Mutating a nanobody against Enterocin A immunity protein

The target is the Enterocin A immunity protein from Streptococcus: MSALKWFSGGKNRKKEAVRILDLLIASHAQGYNQSQHFIKVLHQYQDELQSNGTSVPLIISRINVELASVLKEGKITVTPQESDYLKQLRAVSNIRYGY

The starting nanobody, numbered sequentially along its chain, is: QVQLQESGGGLVQAGGSLRLSCAASGTISSILLTGWYRQAPGKERELVAGILRSGLLVYADSVKGRFTISRDNAKNTVYLQMNSLKPEDTAVYYCAVLGIDSDSGDTIRFYWGQGTQVTVSS

Predicted complex (target, then binder):
């Protein structure tokens, strides 16, 4: 019988958010319409998540709001893959009931 | 500035293996991605395998299960182990670093090696 897997909701959220931010960076850096500002914001939030200075759910909520603003103000067109990553990032902030 | 030196390319029969190496030198403020891209004739350059800042490994769907990227931080070297090679893997393979250079006004740049030819005969 294999051991039951245990995880902390906060640590899993942080790891998932950092992973999604990495995927966005890698995808956006390959595009013709690369935005220096968008990539820098993604990188800054990775640093904030890893600093353990603020509640992870609060940081992720701010990420989702700020990224939407950055994309709109910069008139940045995201690829379908990037749109899916952004959807996944929103899903991380919406995890409820201990999952 | 970052300098990248590739080695390990060549001609191999289908089903064979090659191991590419990329030694990095120079200075950079932050590395966002280190990895391998390839460009076949008439096609755009595509990411083959990468190591992201978090340690996440990413692979093109066409190489998953056959290629393995790894890194030796002590030697500043990244490797691509390519197994079960197919003729469609024929391309010039480029080592690449995506980084932020604070000394250049926080510019995000790709640094590229000169490329190494991989040719897989059927």
């Amino acid at each position: 019988m294999s051991a039951l897997k245990w995880f902390s909701g906060g640590k899993n959220r942080k790891k998932e958010a950092v992973r999604i931010l990495d995927l966005l960076i890698a995808s956006h850096a390959q595009g013709y319409n690369q935005s220096q500002h968008f990539i820098k914001v993604l990188h800054q939030y990775q640093d904030e998540l890893q600093s353990n200075g603020t509640s992870v759910p609060l940081i992720i909520s701010r990420i989702n709001v700020e990224l939407a603003s950055v994309l709109k103000e910069g008139k940045i067109t995201v690829t379908p893959q990037e749109s899916d990553y952004l959807k996944q990032l929103r899903a991380v902030s919406n995890i409820r009931y201990g999952y | 500035q970052v300098q990248l030196q590739e080695s390990g390319g060549g001609l191999v029969q289908a089903g064979g293996s090659l191991r590419l190496s990329c030694a990095a030198s120079g200075t950079i403020s932050s590395i966002l991605l280190t990895g391998w891209y390839r460009q076949a004739p008439g096609k755009e350059r595509e990411l083959v395998a990468g190591i992201l800042r978090s340690g996440l490994l990413v692979y093109a769907d066409s190489v998953k299960g056959r290629f393995t990227i790894s890194r030796d931080n002590a030697k500043n070297t990244v490797y691509l182990q390519m197994n079960s090679l197919k003729p469609e893997d024929t391309a010039v393979y480029y080592c690449a670093v995506l980084g932020i250079d604070s000394d250049s006004g926080d510019t995000i740049r790709f640094y590229w090696g000169q490329g190494t030819q991989v040719t897989v005969s059927s």

All structures and binding effects described here are predicted by computation, and none has been measured.

The first mutant is L52K, in CDR2, where the leucine rests against the target's D22. It is strongly disfavored by the calculation. No reliable binding pose emerges, so contacts cannot tell us why a lysine fares so badly beside an acid.

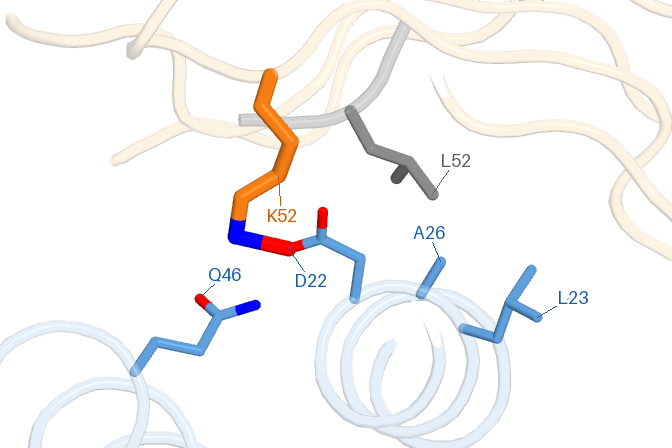
L52K near target D22, L23 and A26, with the old side chain gray, the new one orange and target residues blue. The close-ups each come from a single predicted structure, whose polar contacts are dashed; some don't hold up in repeat predictions, and the text doesn't count them.

In CDR3, L98H replaces a leucine that lies against the target's A29. This mutant is predicted to bind far more weakly, and its placement is uncertain. A polar ring is probably a poor partner for a small methyl side chain.

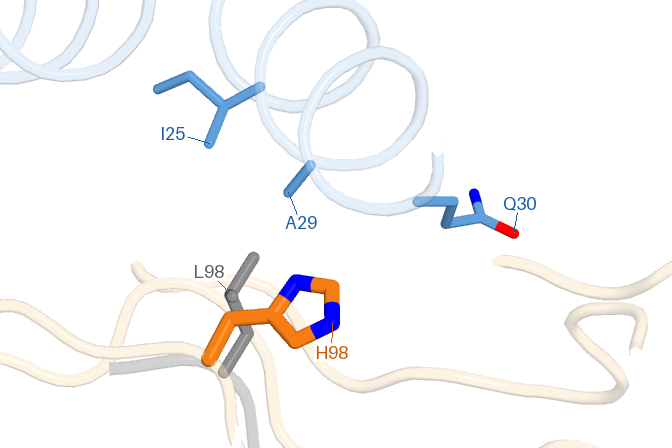
L98H beside target I25, A29 and Q30.

T107I and I108V come together in CDR3. The threonine only grazes target Q36, while the isoleucine packs against Q36 and I39 and hydrogen-bonds to Q36 through its backbone. The pair is favored and becomes the running best. I107 finds no lasting contact, but V108 touches Q36, I39 and K40, and the nanobody's L98 now reaches I39. The smaller valine may let the loop settle more snugly, though neither mutation is tested alone.

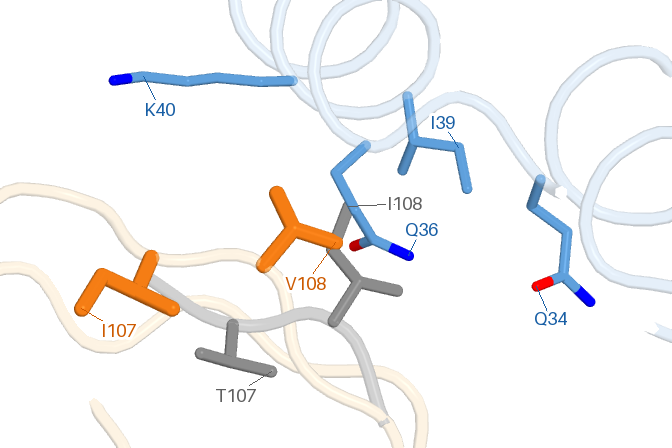
T107I and I108V with target Q34, Q36, I39 and K40.

The next mutant combines L52N with D106S in CDR3. In the running best, L52 touches target D22 and A26, and D106 leans on K40. Predicted binding is worse. N52 hydrogen-bonds to D22 and the S106 backbone to K40, but the nanobody shifts and its L33 and L47 leave target A26 and Q30. The new bonds may not repay the lost packing, or removing an acid beside a lysine may be the cost.

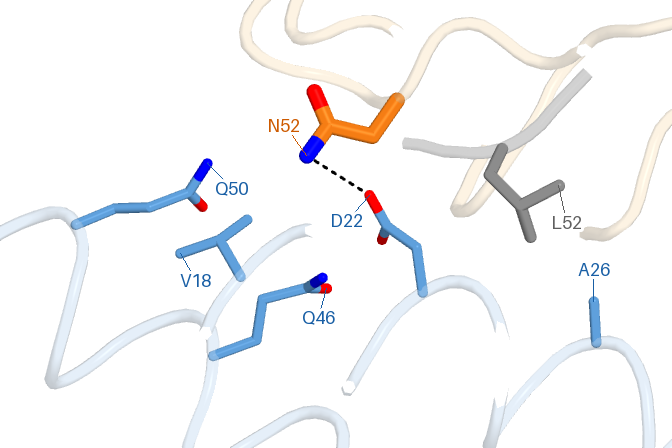
L52N among target V18, D22, A26 and Q50.

S104T and F110L alter a CDR3 serine with no steady contact and a phenylalanine that sits on target A29. The calculation sees little difference, and the running best stays. T104 is also unengaged, and L110 merely brushes Q34, which suggests that the ring is dispensable in this design.

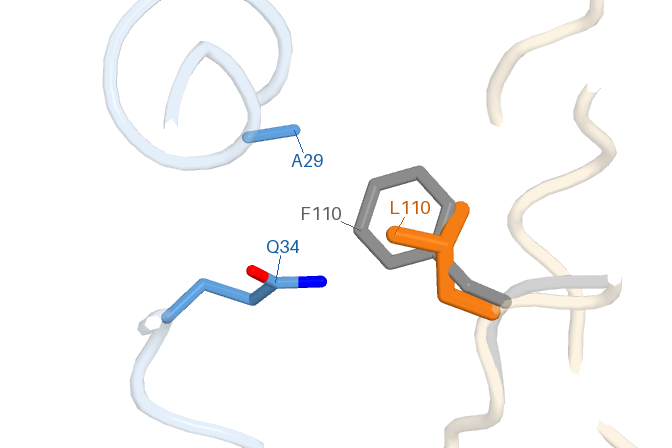
F110L near target A29 and Q34.

L98A trims the leucine that now packs against target I39. The mutant is predicted to bind more weakly. Alanine makes no steady contact, and the nanobody's L33 and V108 lose target A26 and K40, although its S30 and Y37 pick up H43 and Q30. The leucine probably fills a greasy space that a methyl group cannot.

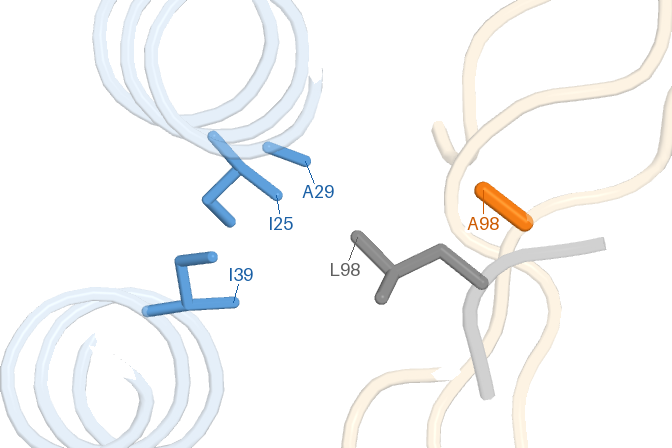
L98A with target I25, A29 and I39.

L98H returns, this time on the running best, where the leucine meets target I39. It is disfavored. Histidine hardly reaches A29, and the same L33 and V108 contacts disappear, despite new hydrogen bonds from the nanobody to target H43. Bulk alone seems insufficient here without leucine's shape and nonpolar character.

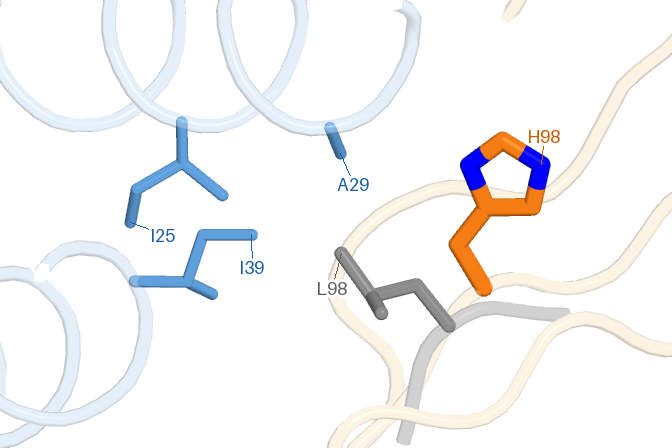
L98H with target I25, A29 and I39.

L56R and V108T change a CDR2 leucine lying on target L23 and the valine that touches Q36, I39 and K40. Binding is predicted to be much worse, with no dependable pose. Both mutations put polar groups against hydrophobic target residues, so either could be responsible.

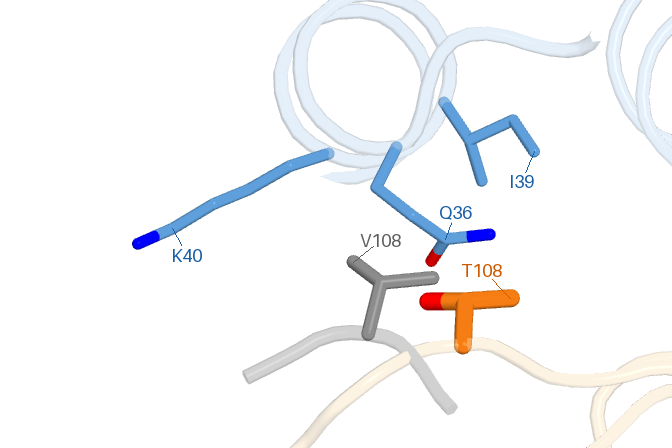
V108T beside target Q36, I39 and K40.

D101N neutralizes a CDR3 aspartate that has no regular partner on the target. Predicted binding is essentially unchanged, and the mutation is not kept. The asparagine is equally unattached, and although contacts elsewhere rearrange, this charge appears to matter little.

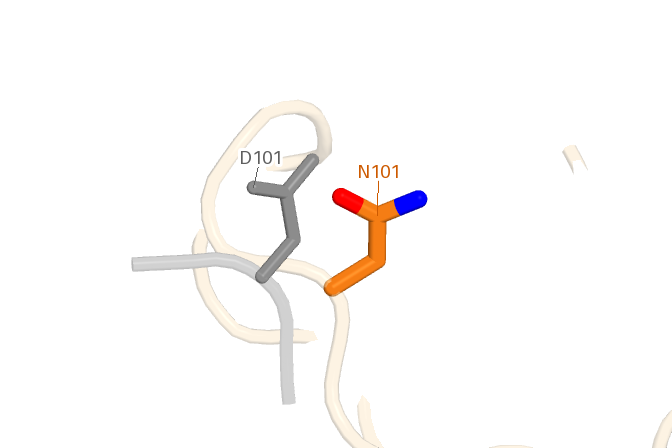
D101N, with no target residue close enough to be drawn.

L52K is now paired with D106W, replacing residues that pack on target D22 and A26, and on K40, respectively. The calculation strongly disfavors the pair and cannot settle on a pose. L52K did the same to the starting design by itself, so we learn little about the tryptophan.

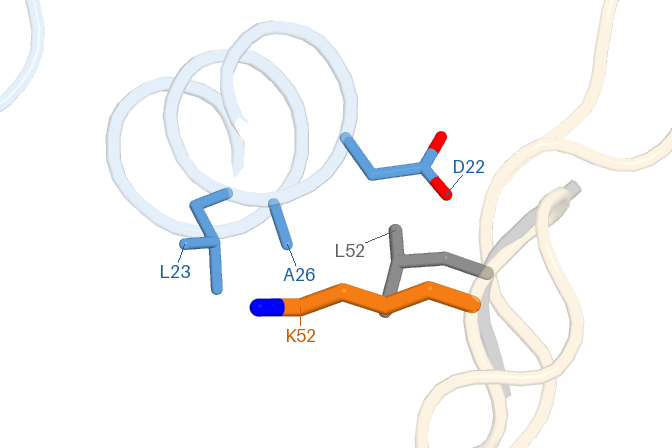
L52K beside target D22, L23 and A26.

L52D puts an acid in place of the same leucine, against target D22 and A26. It is predicted to bind more tightly and becomes the running best. D52 lies against D22, a like-charge pairing that should repel. The nanobody shifts: framework Y37 and R45 engage target Q30, and S54 hydrogen-bonds to Q50, while L33 and L47 lose their packing and R53 its hydrogen bond to target H43. The mutant containing L52N gained those same contacts yet fared worse, so the contacts do not explain this result.

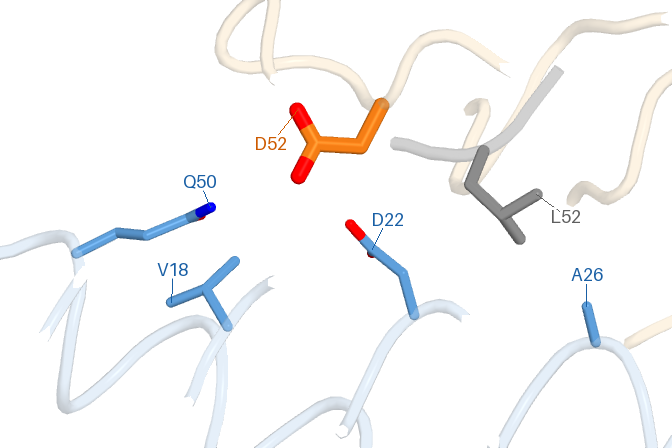
L52D among target V18, D22, A26 and Q50.

L56I and I100F follow. In the shifted pose, L56 rests on target V18 and R19, and I100 in CDR3 scarcely touches H43. The mutant is predicted to bind better and takes over as the running best. I56 adds target K15 to its neighbors, F100 packs against H43, and the nanobody's D106 forms a salt bridge with K40, though F110 leaves A26. An aromatic ring suits a histidine, and isoleucine can lie along the aliphatic stems of lysine and arginine, so both may contribute.

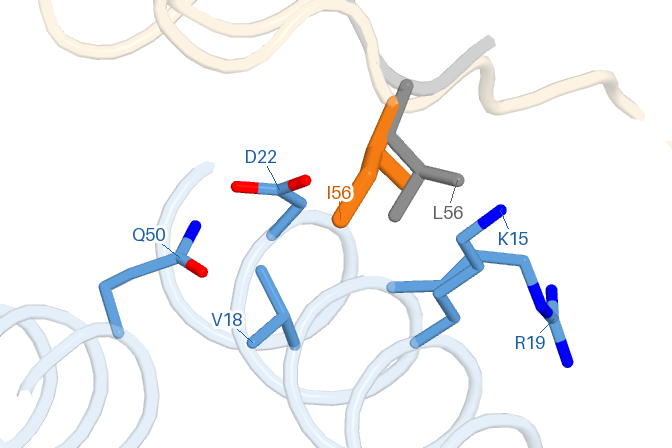
L56I with target K15, V18, R19 and D22.

R53S with I56L removes the CDR2 arginine that forms a salt bridge with target D47, and reverts the isoleucine lying on K15, V18 and R19. Predicted binding is far weaker. S53 hydrogen-bonds to D22 instead, L56 misses V18, and the nanobody's L32 moves from target H43 to I25. Losing the salt bridge is a likely cause, but the reversion may share the blame.

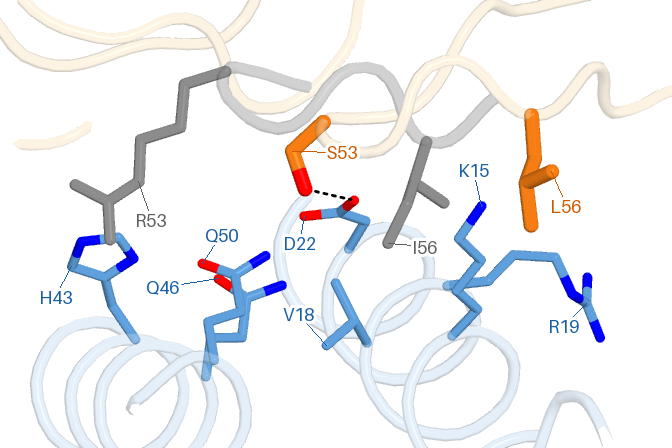
R53S and I56L with target K15, V18, R19, D22 and H43.

D52S and L57Y, both in CDR2, replace the aspartate beside target D22 and a leucine that just brushes R19. This mutant is heavily disfavored. S52 trades the repulsion for a hydrogen bond to D22, Y57 holds no steady contact, and the nanobody's S54 switches from target Q50 to D22. The contacts offer no clear reason, and the two mutations cannot be separated.

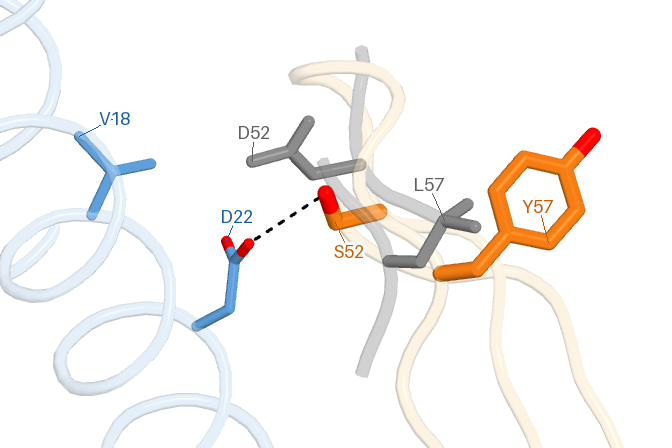
D52S and L57Y near target V18 and D22.

S54T and I107L are conservative changes to a serine that hydrogen-bonds to target Q50 and an isoleucine that now packs on Q36. The prediction is about level with the running best, which stands. T54 keeps the bond and adds packing on Q50, and L107 still meets Q36, so both sites seem to accept close relatives.

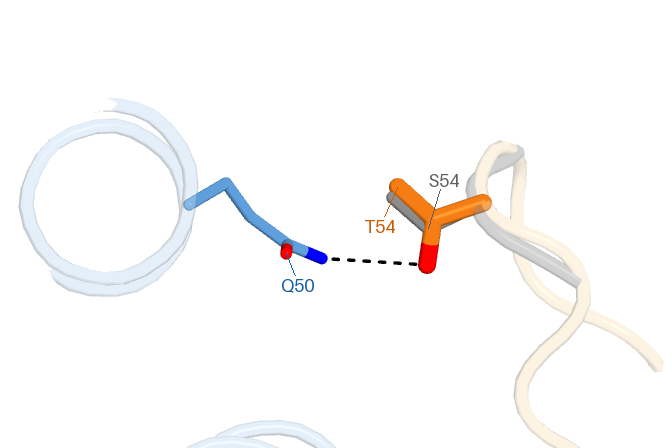
S54T beside target Q50.

L98N changes the leucine that now lies against target I25 and A29. It is predicted to bind much more weakly, and no convincing pose is found. Asparagine has roughly leucine's outline, which again suggests that this spot needs a hydrophobic side chain.

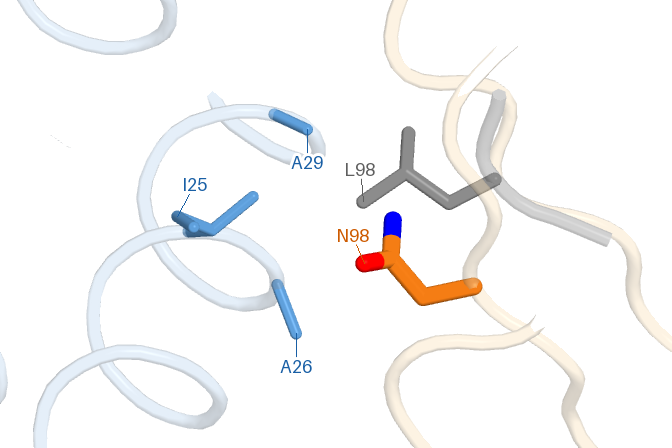
L98N with target I25, A26 and A29.

The best design overall carries L52D, L56I, I100F, T107I and I108V. It has a confidently modelled interface and is predicted to bind far better than the start.

Its sequence is: QVQLQESGGGLVQAGGSLRLSCAASGTISSILLTGWYRQAPGKERELVAGIDRSGILVYADSVKGRFTISRDNAKNTVYLQMNSLKPEDTAVYYCAVLGFDSDSGDIVRFYWGQGTQVTVSS

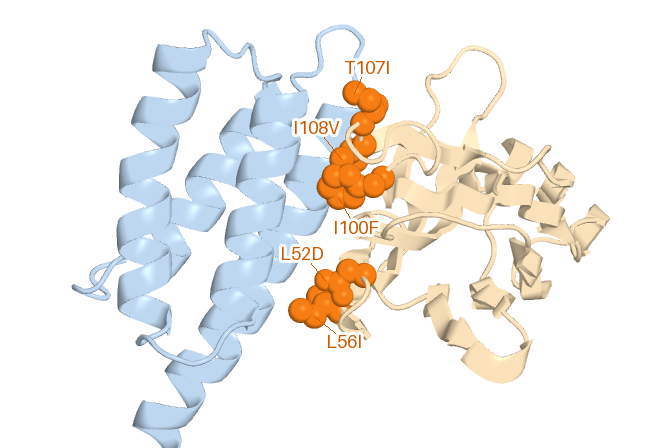
The final complex, with the target pale blue, the nanobody pale orange and the side chains that differ from the start as orange spheres.

The predictions favor a binder that covers this largely helical surface with hydrophobic side chains and meets its charges at a few points. The clearest preference is for leucine at nanobody position 98, against target I25 and A29, where alanine, histidine and asparagine are all disfavored. The favored set also includes isoleucine at 56 on K15, V18 and R19, phenylalanine at 100 on H43, an aliphatic residue at 107 on Q36, and valine at 108 on I39, although these were introduced in pairs. Framework Y37 and R45 support the interface at target Q30.

Among polar residues, the predictions favor keeping the nanobody's R53 opposite target D47, its D106 opposite K40, and a small hydroxyl side chain at 54 for Q50, again on evidence from paired mutations. At 52 they favor aspartate and strongly disfavor lysine, the reverse of what neighboring target D22 would suggest. Nanobody positions 101, 104 and 110 appear tolerant of the changes tried. The calculations argue against making the hydrophobic contacts polar, and against chasing hydrogen bonds to target D22, since the mutants that gain one at 52 or 53 are all predicted to bind worse.